Substitutions in a nanobody against a DUF2007 domain-containing protein

The target was a DUF2007 domain-containing protein from Planococcaceae: MLFSKHKCLIYTAFGNEKYYRVVNKLIEYGVSYETVSISRPSLNVNFARNNTTQYDIYVKEEDKHKAQQVIHV

The starting nanobody, numbered sequentially along its chain, was: EVQLVESGGGQVETGGSLRLSCQASGSTSSIEAYAWFRQRPGKEREFVATIFTIDNPTTYGSSVKGRFTISRDNAKSTVYLQMNSLKPEDTAVYYCYASMNPSESWGQGTQVTVSS

Backbone model:
Amino acid sequence: MLFSKHKCLIYTAFGNEKYYRVVNKLIEYGVSYETVSISRPSLNVNFARNNTTQYDIYVKEEDKHKAQQVIHV
Amino acid sequence: EVQLVESGGGQVETGGSLRLSCQASGSTSSIEAYAWFRQRPGKEREFVATIFTIDNPTTYGSSVKGRFTISRDNAKSTVYLQMNSLKPEDTAVYYCYASMNPSESWGQGTQVTVSS
């Protein structure tokens, strides 16, 4: 269930590897998070594009500064 | 909703080993990550290890890296913490944690005591 409207987007990750790296930092430092994932099929089938999931990672407004600090450590 | 139950704690001598288990029940398919935390006497709860359920990548706290191993048995919805080369400073209540995004669950904890 998503947080209330008192949440802050702190990072947008493309692909699982980047996503797990970021949320691992949040878990490690005890920051609760909420993720909205967006998977879009590519309409450009002639290109060698991967269908990378976009992850929008939110934290409670009160945790914004802590989250911003820990995801770059 | 997910419930977590830890087991395997106890008393062991310095240099010894213990294996903790955490059994998950309920909506376990929703679990994105498991972790272990611990609370040492007089200290705040601190991170020990994490494992993600997709591809099983792991991360460890610096004080336990090289001595502890987190692992899981997917079929049993169970996560383990193998603790080797135990030291008195590893004495703590160890907590299992699961992230279901955005929710989380905590176990009740299991005591590990490492004697000199």

Every structure and outcome here came from computational prediction rather than from an assay.

The first trial made T59Y in the binder's CDR2, where the threonine hydrogen-bonded to target N24 and lay against it. Predicted affinity was lower than that of the starting design, which remained the parent for further substitutions. The variant could not be placed reliably on the target, so its contacts offered no explanation.

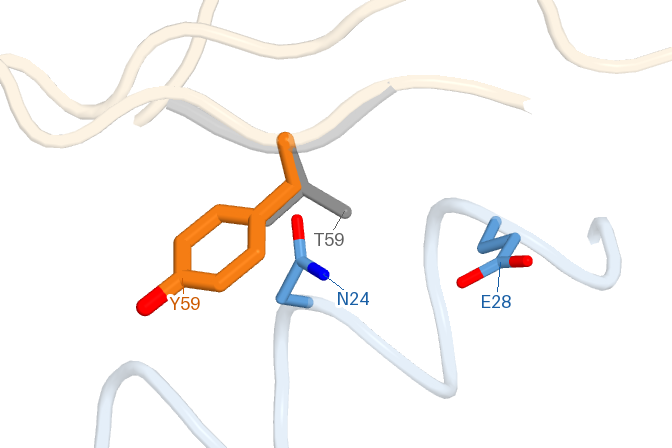
T59Y overlaid on the parent's pose near target N24 and E28, with the old side chain gray, the new one orange and target residues blue. These views use one predicted model apiece and draw its polar contacts as dashes; the text follows the consensus of the predictions, so the two can differ.

Trial 2 made F52V in CDR2, replacing a ring that rested on the target's helical residues Y20, V23, N24 and I27. The prediction was a decline from the parent. No dependable binding mode emerged, and valine was probably too short to cover the same surface.

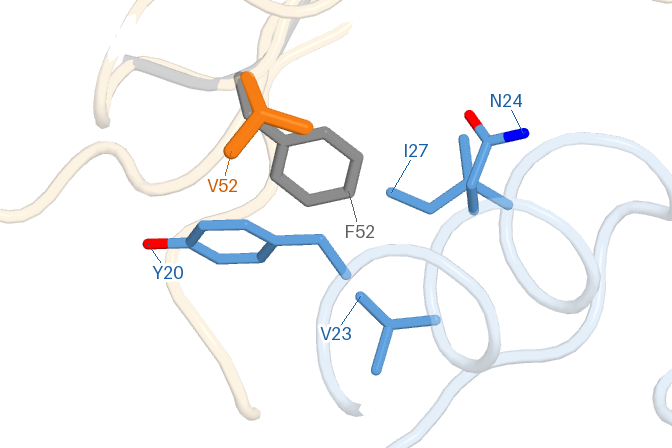
F52V overlaid on the parent's pose, with target Y20, V23, N24 and I27.

Trial 3 combined E32D/D55E/P102G. In CDR1, E32 hydrogen-bonded to target Y19 and Y33 and leaned on Y19. D55 in CDR2 had no steady partner, and P102 in CDR3 lay against target E34. Engagement was predicted to be enhanced, and the variant became the parent.

D32 kept both hydrogen bonds and now leaned on target Y33, while E55 grazed target N16 and Y20. G102 formed a backbone-to-backbone hydrogen bond with target Y33. Elsewhere, the binder's I54 backbone bonded to target Y20 and S99 settled against target Y33, though N101 lost its packing with target T35. Glycine has flexibility and an amide hydrogen that proline lacks, which may have helped the backbones pair, but no single substitution could be credited.

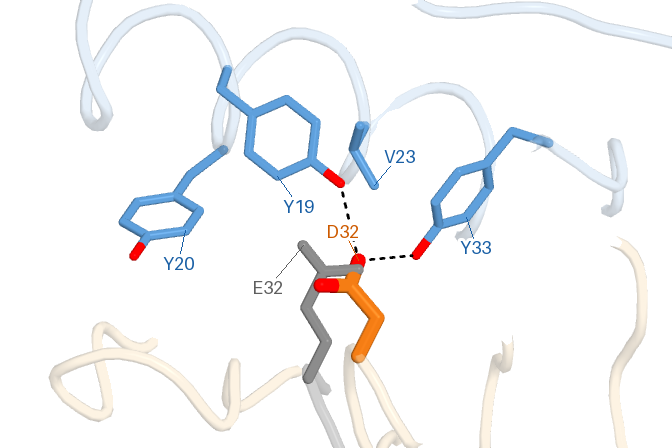
E32D with target Y19, Y20, V23 and Y33.

Trial 4 made T59Y in the new parent, where T59 touched target N24 without a hydrogen bond. Computed affinity improved, and the substitution was carried forward. The tyrosine spread across target Y20, R21 and N24. This broader contact apparently outweighed the loss of D32's bond to target Y19, its packing against target Y33, and a bond from binder E104 to target S32. The same substitution had hurt the starting design, so its value depended on the rest of the binder.

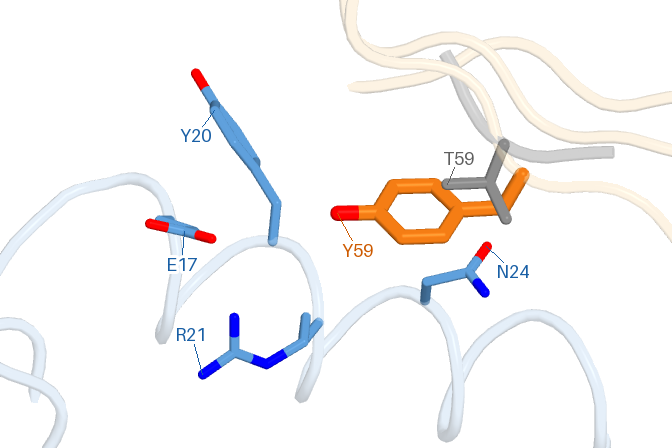
T59Y with target E17, Y20, R21 and N24.

Trial 5 made N101T in CDR3. The asparagine lay against target E34 and hydrogen-bonded to the backbone of T35, both strand residues. Predicted affinity was far lower than the parent's, and no convincing complex formed. The shorter, branched threonine may have been unable to reach the target backbone as the amide had.

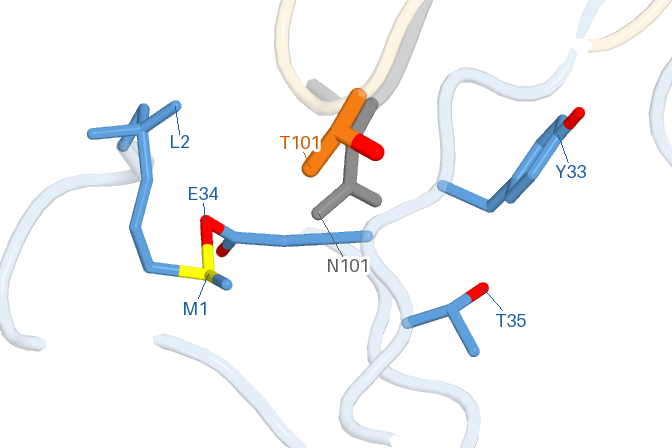
N101T overlaid on the parent's pose, near target Y33, E34 and T35.

Trial 6 combined D32Y/F52H/N101Y. D32 bonded to target Y33, F52 covered the target helix, and N101 held target E34 and T35. Modelled affinity declined from the parent.

Y32 lay against target Y33 and bonded to the T35 backbone, while Y101 only brushed target E34. H52 kept target Y20 and bonded to N24 but gave up V23 and I27. Binder Y59 exchanged its contacts with target Y20 and R21 for hydrogen bonds to K25 and E28, and binder T50 lost a bond to target N24. The new polar contacts seemingly did not repay these losses, though the blame could not be assigned to one substitution.

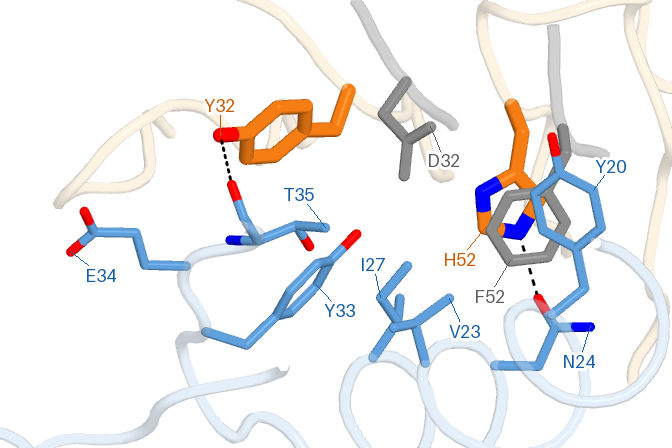
F52H and D32Y with target Y20, V23, N24, I27, Y33, E34 and T35.

Trial 7 made S99G in CDR3, removing a side chain that hydrogen-bonded to target Y33. Engagement was expected to be severely impaired. With no reliable structure, the cause could have been the missing hydroxyl, the missing beta carbon or a more flexible loop.

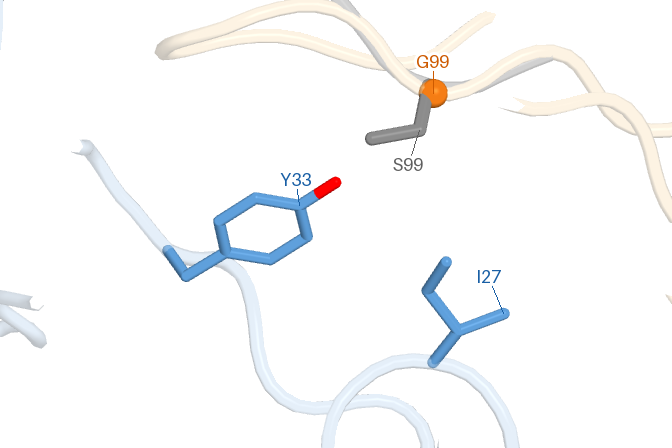
S99G overlaid on the parent's pose, with target I27 and Y33.

Trial 8 made A33Y in the binder's CDR1, where the alanine only grazed target I27. Computed affinity fell far below the parent's, and the variant found no well-defined position. A light contact need not mean spare room, and the ring probably crowded the interface or the neighboring loops.

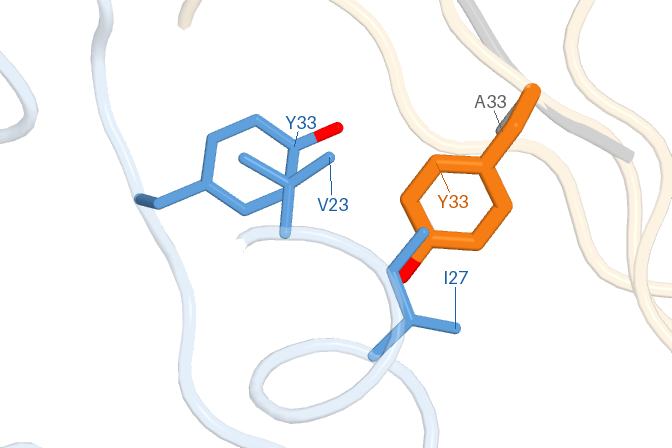
Binder A33Y overlaid on the parent's pose, with target V23, I27 and Y33.

Trial 9 made Y59Q, replacing the ring that spanned target Y20, R21 and N24. Predicted affinity was lower than the parent's. Glutamine touched and hydrogen-bonded to N24 alone, and binder D32 regained its bond to target Y19. Broad coverage of the helix appeared to be worth more than these hydrogen bonds.

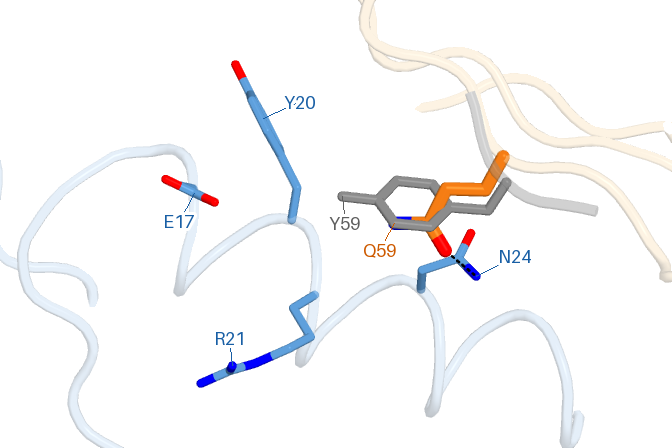
Y59Q with target E17, Y20, R21 and N24.

Trial 10 made F52R at the phenylalanine covering target Y20, V23, N24 and I27. The prediction was a steep decline from the parent, without a trustworthy binding mode. Arginine is long enough to reach this largely nonpolar patch, but burying its charge there would probably be costly.

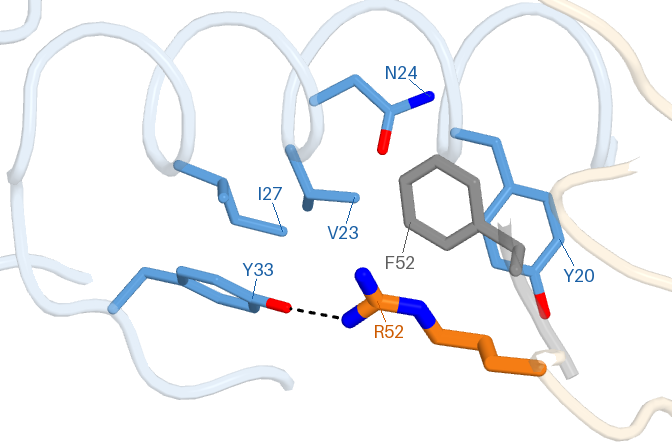
F52R with target Y20, V23, N24, I27 and Y33.

Trial 11 combined F52R/Y59R/S99M, changing two rings that lay on the target helix and the serine bonded to target Y33. Engagement was predicted to be greatly impaired, and the complex was left uncertain. F52R alone had done comparable harm, so little could be learned about the other two substitutions.

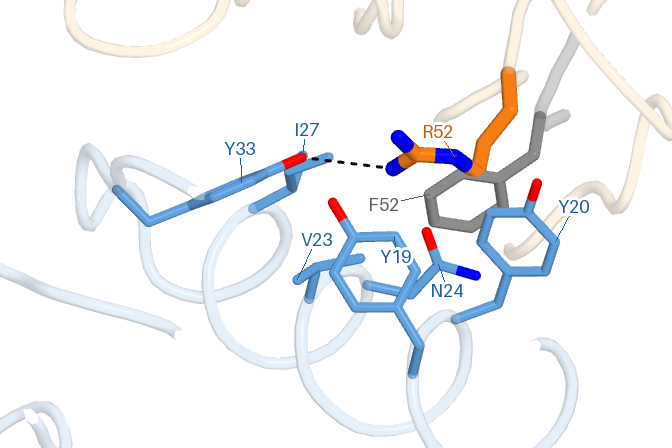
F52R from the triple variant, with target Y19, Y20, V23, N24, I27 and Y33.

Trial 12 made N101Y by itself, at the asparagine that held target E34 and the T35 backbone. Computed affinity dropped far below the parent's, with no reliable placement. A small replacement and a large one had now both done poorly, suggesting that the position depended on the reach and hydrogen bonding of the asparagine amide.

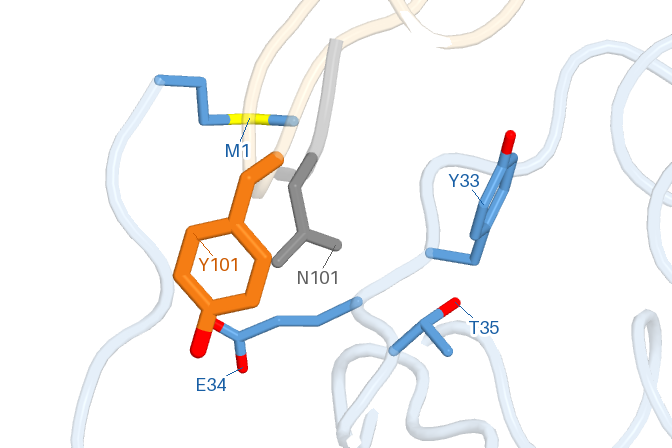
N101Y with target M1, Y33, E34 and T35.

Trial 13 made G102I, where the glycine paired with the backbone of target Y33. Predicted affinity was far lower than the parent's. The binder adopted a different pose, in which I102 only skimmed target N51. A bulky, branched side chain probably could not fit the close approach of the two backbones.

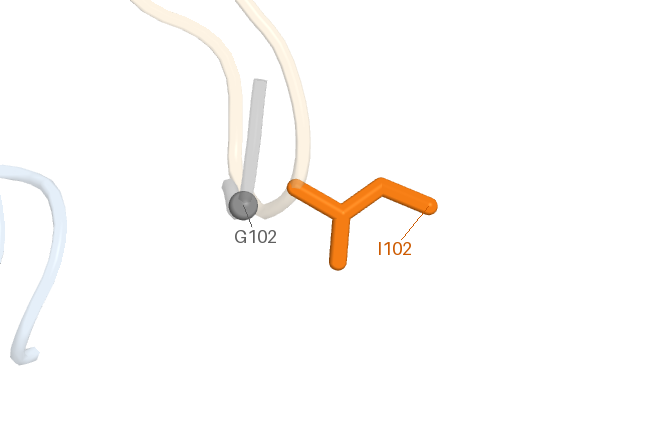
G102I with the parent overlaid on the variant's pose and no target residue near enough to draw.

Trial 14 made D32Y by itself, replacing the aspartate bonded to target Y33. Modelled affinity showed a large decline, and no dependable complex emerged. The ring may have been too large for the site in this parent. Both D32Y and N101Y did more harm alone than when combined with F52H in trial 6, so their effects were not additive.

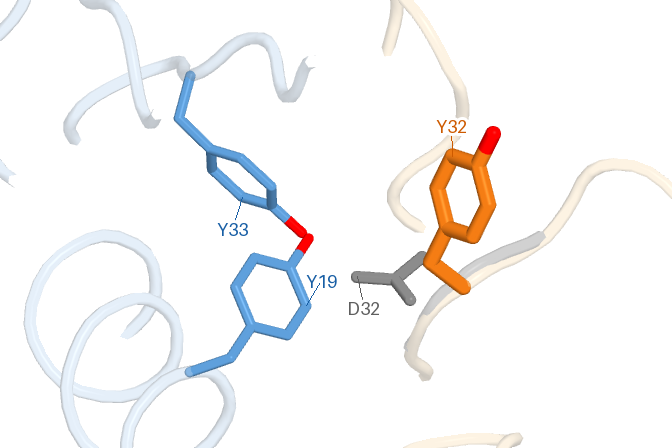
D32Y overlaid on the parent's pose, with target Y19 and Y33.

Trial 15 combined D32L/E55R/Y59W. D32 bonded to target Y33, E55 grazed target N16 and Y20, and Y59 covered target Y20, R21 and N24. Engagement was expected to be much weaker than the parent's. The binder could not be placed with confidence, leaving the lost carboxylate at 32, the reversed charge at 55 and the larger ring at 59 all possible causes.

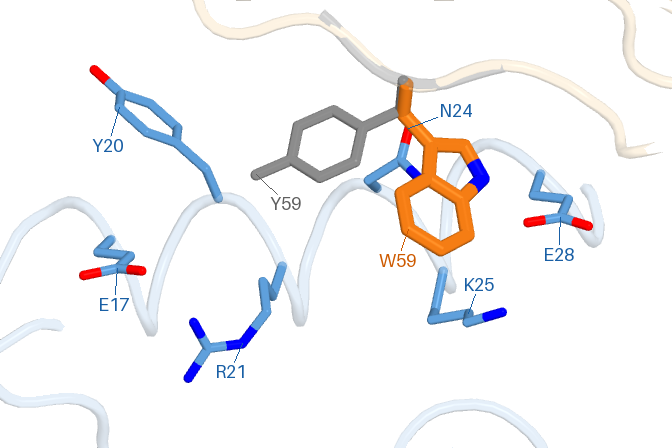
Y59W overlaid on the parent's pose, with target E17, Y20, R21, N24, K25 and E28.

Trial 16 combined Y59F/N101D/G102S, altering the tyrosine on the target helix and the residues bonded to the target backbone at T35 and Y33. Computed affinity declined sharply, with no credible structure to show why. Aspartate lacks asparagine's donor group and would bring a negative charge near target E34, while serine might hinder the backbone pairing. Neither effect could be separated from the loss of the tyrosine hydroxyl.

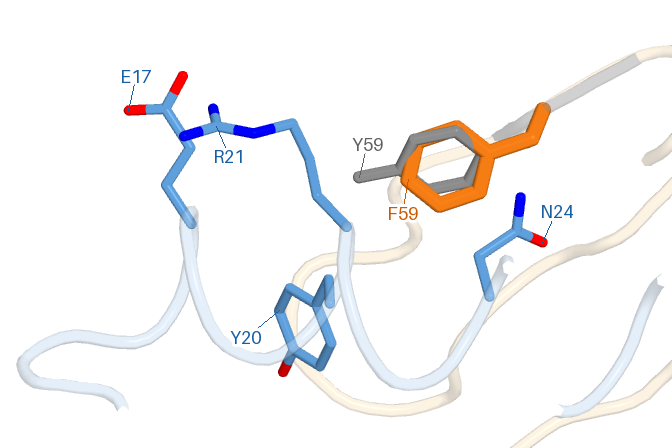
Y59F overlaid on the parent's pose, with target E17, Y20, R21 and N24.

Trial 17 made S99A at the serine that hydrogen-bonded to target Y33. Predicted affinity was far higher, and the variant became the parent. The alanine methyl rested against Y33, and hydrogen bonds appeared from binder D32, E55 and E104 to target Y19, Y20 and S32, respectively. Taken with S99G, this suggested that the beta carbon was the useful part of serine. A partly buried hydroxyl can cost more in lost hydration than its bond returns, whereas glycine gives up the packing altogether.

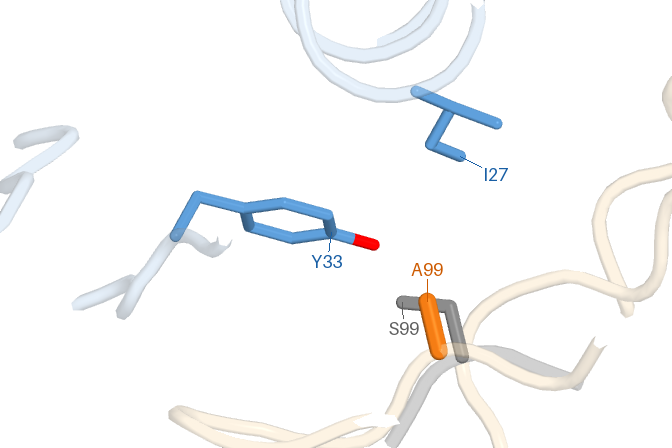
S99A with target I27 and Y33.

Trial 18 made Y59N in this parent, where the tyrosine still spanned target Y20, R21 and N24. The prediction was a decline in affinity. Asparagine reached only N24, and binder F52 lost contact with target I27. As with glutamine, a smaller polar side chain seemed unable to replace the ring's surface.

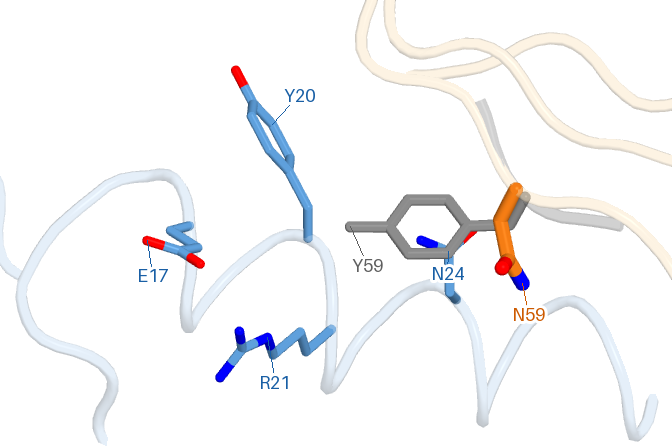
Y59N with target E17, Y20, R21 and N24.

Trial 19 combined I54F/E55D/Y59T in CDR2. The I54 backbone bonded to target Y20, E55 bonded to target N16 and Y20 while lying against the latter, and Y59 covered target Y20, R21 and N24. Engagement was predicted to be impaired. F54 kept the backbone bond and touched target N16, but D55 had no steady contact and T59 reached only target N24. The shorter side chains at 55 and 59 plausibly lost more than F54 added, although none was tested alone in this parent.

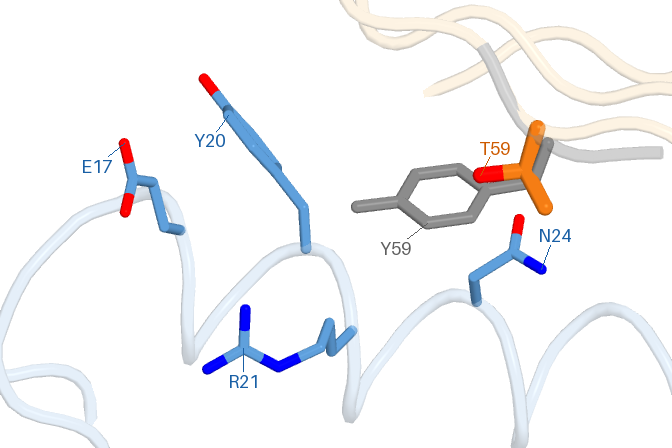
Y59T with target E17, Y20, R21 and N24.

The best design came from trial 17 and carried E32D/D55E/T59Y/S99A/P102G. Its interface was confidently modelled, and its predicted affinity was far above that of the starting nanobody. Its sequence was: EVQLVESGGGQVETGGSLRLSCQASGSTSSIDAYAWFRQRPGKEREFVATIFTIENPTYYGSSVKGRFTISRDNAKSTVYLQMNSLKPEDTAVYYCYAAMNGSESWGQGTQVTVSS

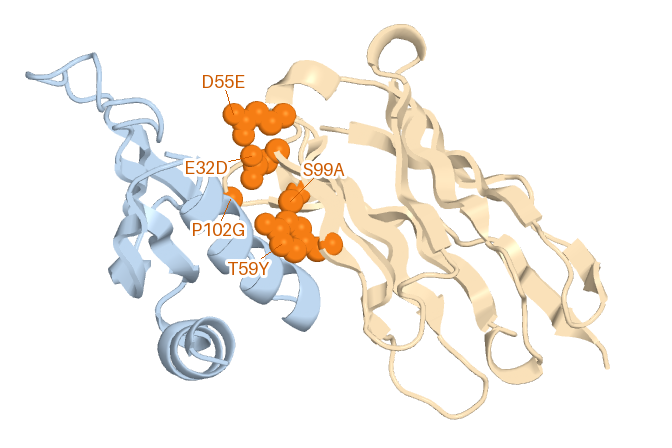
The final complex, with the target pale blue, the binder pale orange and side chains that differ from the start as orange spheres.

Against this target, the predictions favored a binder that gripped both the helical face and the stretch from S32 to T35. On the helix they favored aromatic side chains, with binder F52 over target Y20, V23, N24 and I27 and, once E32D/D55E/P102G was present, Y59 over target Y20, R21 and N24. Binder F37 and Y97 also met target I27, F47 met target E28, and P57 met target Y20. Hydrogen bonds surrounded this packing, from T50 to target N24, from the I54 backbone to target Y20, and from a glutamate at 55 long enough to reach target N16 and Y20.

Around target Y33, the predictions favored compact binder residues: aspartate at 32 to bond with target Y19 and Y33, alanine at 99 to sit against Y33, asparagine at 101 to bond with the target T35 backbone, and glycine at 102 to pair with the Y33 backbone. Binder E104 added a bond to target S32. They disfavored tyrosine at binder positions 32 and 33, a small or charged residue at 52, polar amides in place of the ring at 59, glycine at 99, every tested replacement of N101, and branched bulk at 102.